# Shaping a nanobody against a Bacillota glycosyltransferase

The nanobody covers a patch where helices, strands and loops meet on its target, a glycosyltransferase from Bacillota. This surface mixes hydrophobic side chains with charged and polar ones.

Target sequence: MKTVAAIVVTYNRKNLLLENIKHLLDQNKKDILDIIIIDNASTDGTREALNKFIVNQKIIYKNTGANLGGAGGFQFGIRYAAEYGYDFVWIMDDDCMPKPDALEKLLTADKKLNHTYGFL

Starting nanobody: QVQLQESGGGLVAAGGSLRLSCAASGNTFGLDLMGWYRQAPGKERELVASILSDGSTFYADSVKGRFTISRDNAKNTVYLAMASLKPEDTAVYYCAATRLDDGFIRGLGEESYKYWGQGTQVTVSS

Co-folded model of the target and the binder:
């Protein structure tokens, strides 16, 4: 079964991130999905708000120690996903609110394109 | 970079109590996850208790109600108060920690902790 890493970069947007995570946890393909949150050193209480998700193994968390921008943050997530062995990465901003079938539709489109991409 | 030193282990009769301490030194700014693991002879190392950055705690089912983890931020020290000890609690107890900007945190498993102490022996006699 193929596995997917959703990679979300955040900086000081705690409430948007929490909504994004709720949408990712509501995917109908959630059984093959891991959620990787890359935190560019938020100071708005983001890390603390994520404790319940970390304890319950709902997310994987990385603090980069500085605001590296989107590109710097995604580099951490993509490298981790490649080293860990996910089949796909699904990159998005922390204000993305994917519908419950978003991942399913992306995976269906990949199958029709004869596996021409390594990321969604 | 971060050094962890356990103390407080020893020999105790069943039903007794011990208090383990773990002092962190070196670059201790930003310590996040801290916890205790134990390893009995011939067994894999297992989580005993964790304390998170907001002070919330997590315990293995086998120790709930008997063990208490706590933290003194001024001393950079984490404690494990152990009560109602049983022979099956006999193990080497390890302190573990990670800083906020170290590694990826993937739940409360061993892979989330970067720094480890050398361990302290706890022996519970029947």
């Amino acid at each position: 079964m193929k596995t997917v890493a959703a990679i979300v970069v955040t900086y000081n947007r705690k409430n948007l991130l929490l909504e994004n995570i709720k949408h990712l946890l509501d995917q109908n393909k959630k059984d093959i999905l891991d959620i990787i949150i890359i935190d560019n050193a938020s100071t708005d209480g983001t890390r603390e708000a994520l404790n319940k998700f970390i304890v319950n193994q709902k997310i994987i968390y990385k603090n980069t120690g500085a605001n590296l921008g989107g590109a710097g943050g995604f580099q951490f997530g993509i490298r981790y996903a490649a080293e860990y062995g996910y089949d796909f990465v699904w990159i998005m901003d922390d204000d993305c609110m994917p519908k419950p079938d978003a991942l399913e539709k992306l995976l269906t489109a990949d199958k029709k394109l004869n596996h021409t991409y390594g990321f969604l | 970079q971060v050094q962890l030193q356990e103390s407080g282990g020893g020999l105790v009769a069943a039903g007794g109590s011990l208090r383990l301490s773990c002092a962190a030194s070196g670059n201790t700014f930003g310590l996040d996850l801290m916890g205790w693991y134990r390893q009995a002879p011939g067994k894999e190392r297992e989580l005993v208790a964790s304390i998170l950055s907001d002070g919330s705690t997590f315990y293995a089912d086998s120790v709930k109600g008997r063990f208490t983890i706590s933290r003194d931020n001024a001393k950079n020290t984490v404690y494990l108060a152990m009560a109602s000890l049983k022979p099956e609690d006999t193990a080497v107890y390890y302190c573990a920690a990670t800083r906020l900007d170290d590694g990826f945190i993937r739940g409360l498993g061993e892979e989330s902790y970067k720094y480890w102490g050398q361990g302290t022996q706890v022996t519970v006699s029947s």

All structures and outcomes here are computed, not measured, with each effect reflecting how a model rates the predicted interface. Residues are numbered sequentially along each chain, not by an antibody scheme. The binding loops are CDR1, CDR2 and CDR3. Each round changes the current lead, initially the starting nanobody.

## 1. Leu52 to Trp and Phe104 to Leu

Problem: What happens when the binder takes Leu52 to Trp in CDR2 and Phe104 to Leu in CDR3?

Solution: It is predicted to bind far more weakly, and neither change is kept. Phe104 rests against the target's Ile36, Ile38, Ile60, Lys62 and Tyr80, whereas the smaller leucine misses the first two. Position 52 leaves target Asn51 for Arg47, Ile54 and Tyr61. The binder shifts, and target Arg47 trades its salt bridge with binder Asp32 for one with binder Asp54. Lost hydrophobic packing and added bulk may both contribute.

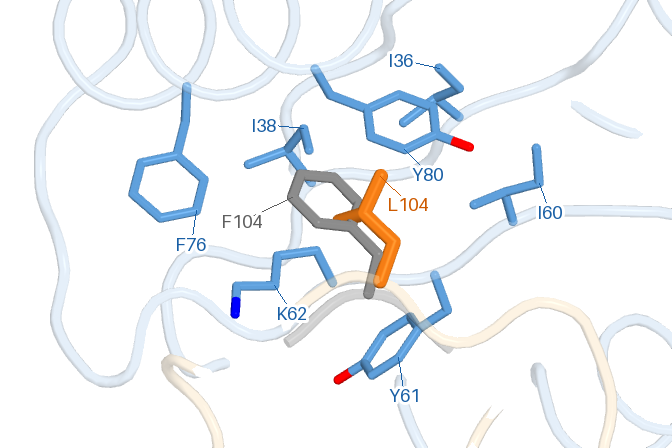
Phe104 to Leu, with the old side chain gray, the new one orange, and target residues including Ile36, Ile38 and Tyr80 blue. Only one of the repeated predictions is pictured each time, with dashes for its possible hydrogen bonds; the text follows the consensus of the predictions, so the two can differ.

## 2. Ser53 to Lys and Gly107 to Arg

Problem: How does the binder fare with two added positive charges, Ser53 to Lys in CDR2 and Gly107 to Arg in CDR3?

Solution: It underperforms badly in silico, so the current lead stands. Ser53 has no stable target contact, and Gly107 only grazes the target's Ile54 and Gln57. The variant cannot be placed reliably. A long arginine may crowd a spot suited to glycine, though the lysine could also matter.

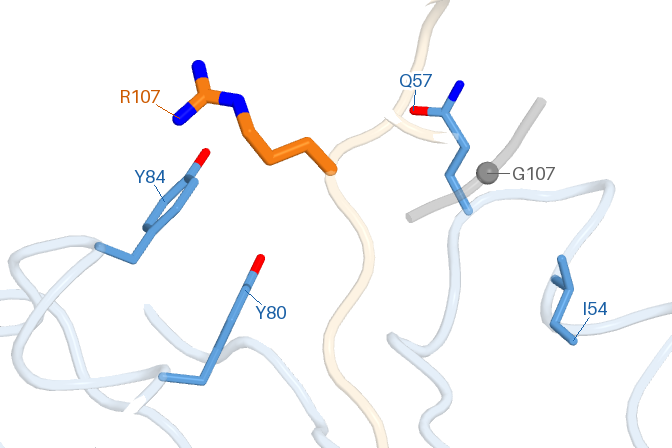
Gly107 to Arg, overlaid on the earlier pose beside target Ile54 and Gln57.

## 3. Gly103 to Tyr and Arg106 to Phe

Problem: What do two aromatic changes in CDR3, Gly103 to Tyr and Arg106 to Phe, do?

Solution: The variant is predicted to bind much more weakly and is dropped. Gly103 brushes the target's Tyr61 and Lys62. Arg106 forms a salt bridge with target Asp34, lies against Ile60, and hydrogen-bonds to Tyr80, Tyr84 and Tyr86. Phenylalanine cannot replace those polar bonds, but with two changes and no dependable structure, the cause is uncertain.

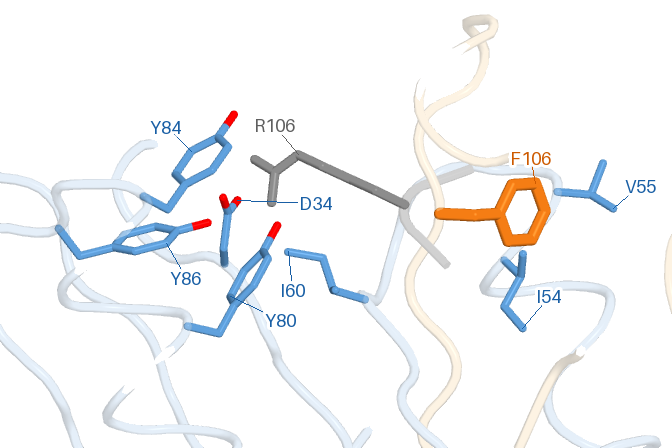
Arg106 to Phe, overlaid on the earlier pose near target Asp34, Ile60 and Tyr84.

## 4. Leu52 to Lys and Ser53 to Asp

Problem: How does CDR2 respond to adjacent opposite charges, Leu52 to Lys and Ser53 to Asp?

Solution: This pair greatly underperforms the current lead in silico and is set aside. Leu52 leans on Asn51 in a target helix, while Ser53 has no regular partner. The new contacts are unclear, but stripping water from charged groups at the interface could be costly.

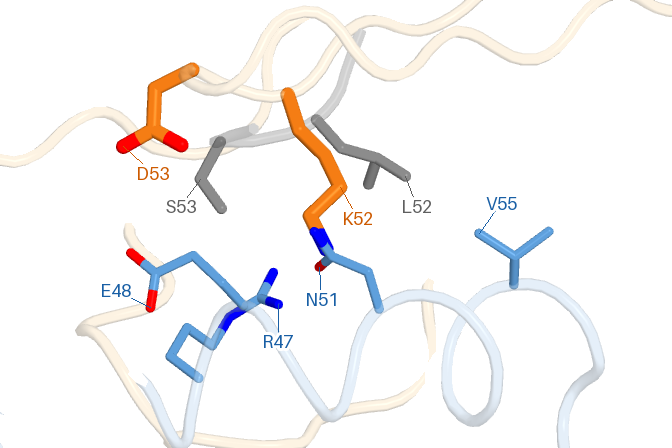
Leu52 to Lys and Ser53 to Asp, overlaid on the earlier pose by target Arg47, Glu48 and Asn51.

## 5. Arg106 to Leu

Problem: What follows from Arg106 to Leu alone in CDR3?

Solution: The nanobody is predicted to bind far more weakly, so arginine stays. No trustworthy complex emerges. Leucine might still cover target Ile60, but it can neither pair with Asp34 nor hydrogen-bond to the nearby tyrosines through its side chain. This isolated change suggests that arginine's reach and charged tip matter.

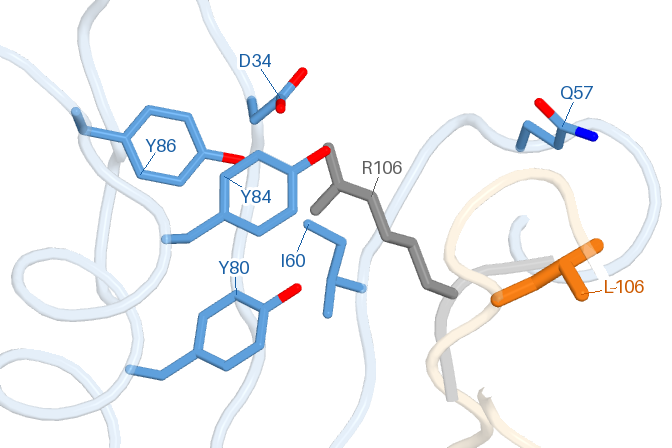
Arg106 to Leu, overlaid on the earlier pose among target Asp34, Tyr80, Tyr84 and Tyr86.

## 6. Asp32 to Glu and Gly107 to Arg

Problem: What if Asp32 to Glu in CDR1 accompanies Gly107 to Arg in CDR3?

Solution: In silico, the combination underperforms by a wide margin and is discarded. Asp32 forms a salt bridge with target Arg47, and glutamate keeps the charge but adds length. Gly107 lightly touches target Ile54 and Gln57. The variant's placement is uncertain. Arg107, shared with round 2, is a plausible cause, though neither round isolates it.

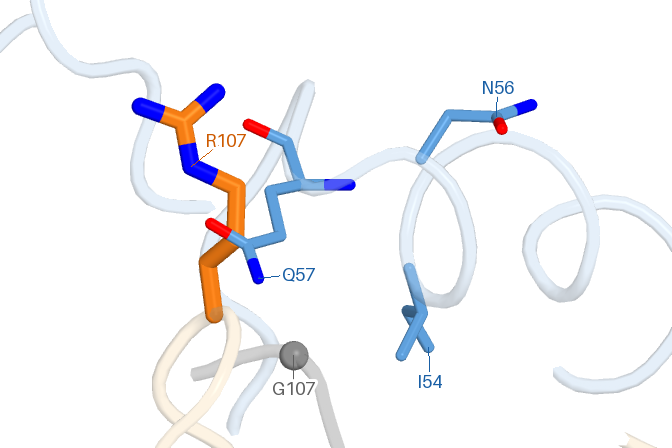
Gly107 to Arg, overlaid on the earlier pose near target Ile54, Asn56 and Gln57.

## 7. Asp101 to Ser and Arg106 to Asn

Problem: What comes of removing two CDR3 charges through Asp101 to Ser and Arg106 to Asn?

Solution: The design is predicted to bind much more weakly, leaving the current lead in place. Asp101 makes a backbone hydrogen bond with target Lys62, which serine could in principle preserve. Asparagine is polar but lacks the length and charge that Arg106 brings to target Asp34. That loss is a likely explanation, although no reliable structure confirms it.

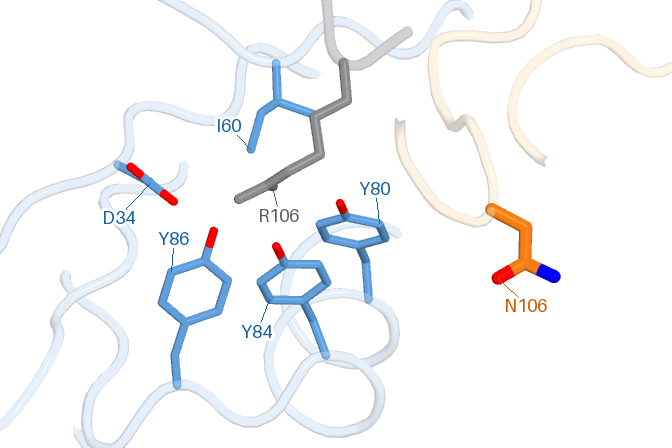
Arg106 to Asn, overlaid on the earlier pose with target Asp34, Ile60 and Tyr86.

## 8. Phe58 to Asn and Leu100 to Phe

Problem: How do Phe58 to Asn in CDR2 and Leu100 to Phe in CDR3 work together?

Solution: They underperform severely in silico and are not retained. Phe58 covers target Val55, whereas asparagine finds no lasting contact. Leu100 sits against target Arg47 and Asn63; phenylalanine keeps Arg47 but exchanges Asn63 for Ile54 and Tyr61. Binder Ile105 also loses its packing against Tyr61. The new ring may compete for that space, and uncovering Val55 may add to the cost.

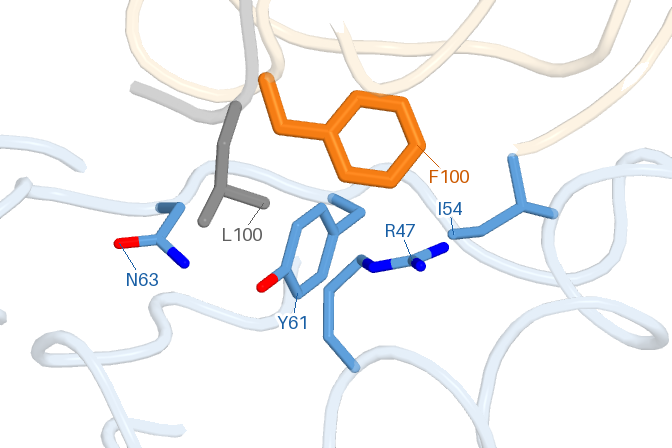
Leu100 to Phe, with target Arg47, Ile54, Tyr61 and Asn63.

## 9. Leu33 to Ser and Gly103 to Leu

Problem: What is the effect of Leu33 to Ser in CDR1 with Gly103 to Leu in CDR3?

Solution: The variant is predicted to bind more tightly and becomes the current lead. Direct contacts do not explain this: position 33 still has no stable target partner, and position 103 still just skims target Tyr61 and Lys62.

Elsewhere, binder Leu52 gains packing against target Arg47, and binder Ile105 moves its packing from target Tyr61 to Ile54. Binder Asp54 loses its hydrogen bond to target Asn51 and nears the like-charged Glu48, while binder Arg106 loses its bond to target Tyr80. Either change might act by adjusting loop shape.

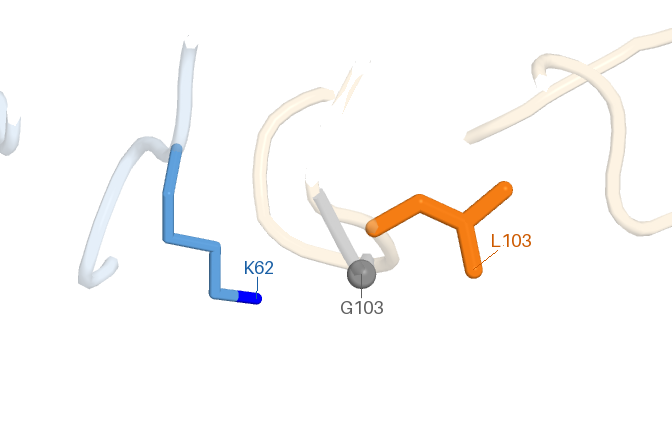
Gly103 to Leu, beside target Lys62.

## 10. Phe104 to Leu

Problem: How does the current lead, now carrying Ser33 and Leu103, respond to Phe104 to Leu alone?

Solution: The variant underperforms heavily in silico, and phenylalanine is retained. Its ring nestles among the target's strand residues Ile36, Ile38, Ile60 and Lys62 and helix residues Phe76 and Tyr80. The leucine version has no well-defined position. Together with round 1, this suggests that leucine is too small to fill the pocket.

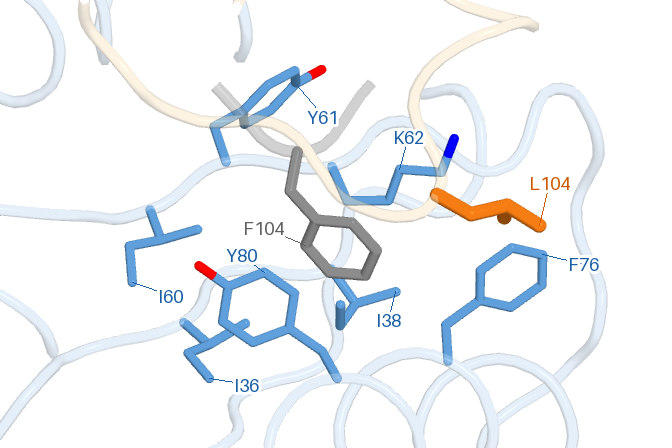
Phe104 to Leu, overlaid on the earlier pose among target Ile36, Ile38, Phe76 and Tyr80.

## 11. Ile105 to Val

Problem: What does removing one carbon from a CDR3 side chain, Ile105 to Val, do?

Solution: The binder is predicted to bind far more weakly, and the change is rejected. Ile105 presses against target Ile54 while its backbone hydrogen-bonds to that of Tyr61. Valine's contacts cannot be assigned confidently. It could make the same backbone bond, so reduced hydrophobic reach is the likelier cause.

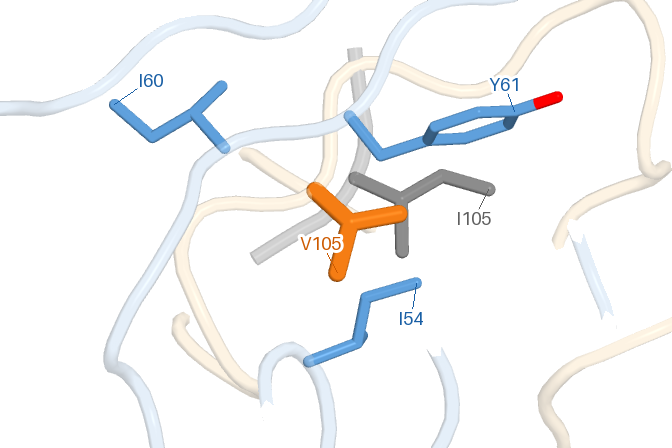
Ile105 to Val, with target Ile54, Ile60 and Tyr61.

## 12. Gly107 to Thr

Problem: How does a small branched side chain, Gly107 to Thr, suit CDR3?

Solution: It sharply underperforms in silico, so glycine remains. In the current lead, Gly107 shares a backbone hydrogen bond with target Ile54. No convincing arrangement is found for the variant. Such a close approach may leave no room for a side chain, or require backbone angles that favor glycine.

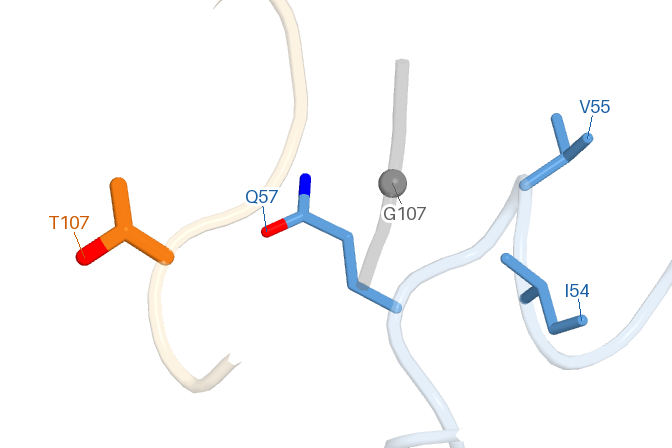
Gly107 to Thr, overlaid on the earlier pose by target Ile54, Val55 and Gln57.

## 13. Leu100 to Ile

Problem: What happens when Leu100 to Ile moves a side-chain branch in CDR3?

Solution: This design outperforms the current lead in silico and replaces it. Isoleucine keeps leucine's contacts with target Arg47 and Asn63, and neighboring binder Asp101 now also rests against Asn63. Branching nearer the backbone may steady this stretch of loop without adding bulk.

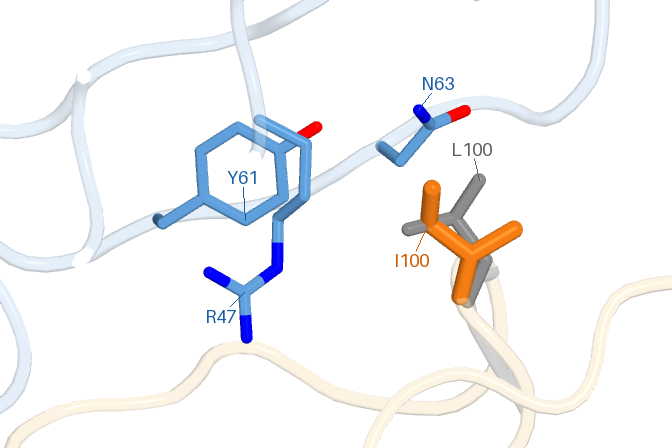
Leu100 to Ile, with target Arg47, Tyr61 and Asn63.

## 14. Leu52 to Tyr and Gly107 to Asp

Problem: With Ile100 in place, how does the binder take Leu52 to Tyr and Gly107 to Asp?

Solution: It is predicted to bind much more weakly, and both changes are dropped. Leu52 lies against target Arg47 and Asn51, and Gly107 bonds to the backbone of target Ile54. Larger residues could crowd this helix at either point, but the variant's placement is too uncertain to tell.

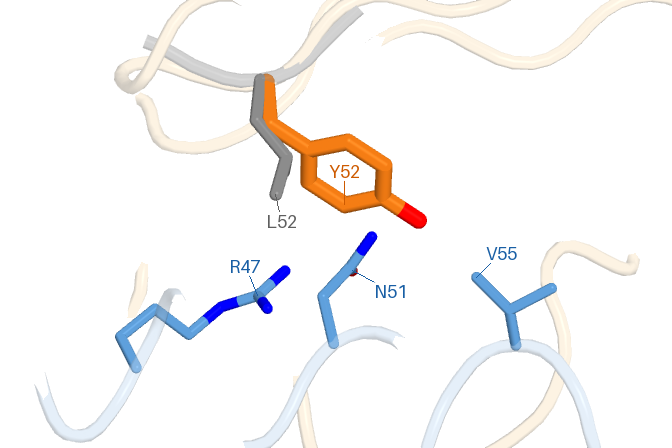
Leu52 to Tyr, overlaid on the earlier pose near target Arg47, Asn51 and Val55.

## 15. Gly107 to Pro

Problem: What results from stiffening CDR3 with Gly107 to Pro?

Solution: The change underperforms drastically in silico and is not adopted. The model offers no reliable complex. Proline restricts backbone angles and lacks an amide hydrogen, so it may disrupt glycine's backbone bond with target Ile54. A need for glycine's small size or flexibility would fit every replacement tried here.

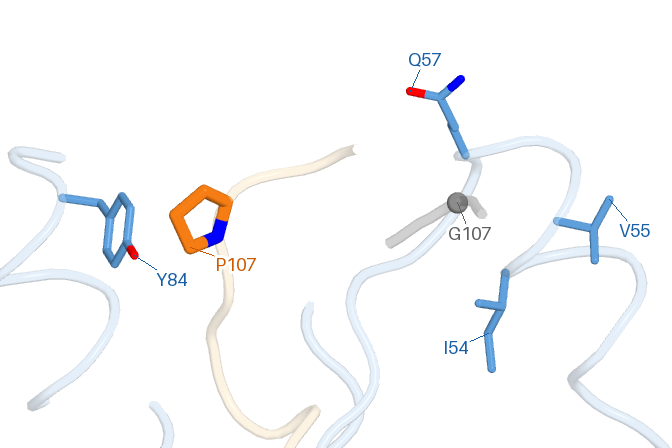
Gly107 to Pro, overlaid on the earlier pose beside target Ile54, Val55 and Gln57.

## What this target wants from a binder

The best design comes from round 13 and carries Leu33 to Ser, Leu100 to Ile and Gly103 to Leu. It is predicted to bind far more tightly than the starting nanobody, with a confidently modelled interface.

Final nanobody: QVQLQESGGGLVAAGGSLRLSCAASGNTFGLDSMGWYRQAPGKERELVASILSDGSTFYADSVKGRFTISRDNAKNTVYLAMASLKPEDTAVYYCAATRIDDLFIRGLGEESYKYWGQGTQVTVSS

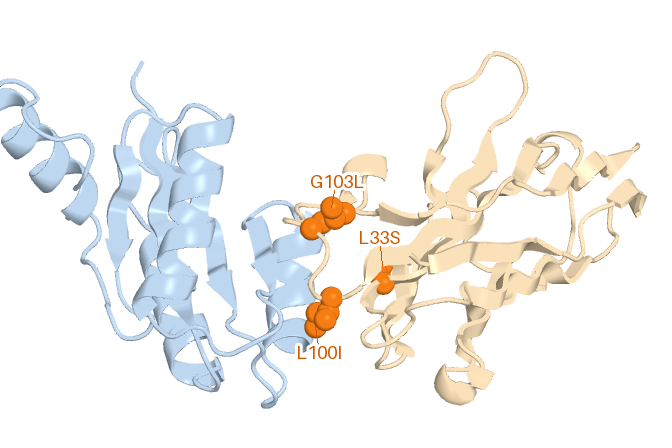
The whole final complex, with the target pale blue, the binder pale orange, and side chains that differ from the start as orange spheres.

The predictions favor an interface carried by CDR3. Binder Phe104 supplies a large aromatic ring for the hydrophobic pocket. Ile105 provides enough aliphatic reach for target Ile54, plus a backbone bond to Tyr61. Binder Arg106 extends a positive charge to target Asp34, and binder Gly107 lets the backbone meet target Ile54. Isoleucine is preferred at binder position 100, while Ser33 and Leu103 are supported only as a pair.

Around this core, the favored binder keeps acidic Asp32 at target Arg47, medium-sized hydrophobic Leu52 against the same helix, and hydrophobic Phe58 and Leu108 over target Val55, though none is tested alone. The predictions argue against shrinking binder positions 104 or 105, neutralizing 106, or adding a side chain at 107. More tentatively, since the changes come in pairs, they disfavor bulk or charge at 52, a small polar residue at 58 and an aromatic ring at 100.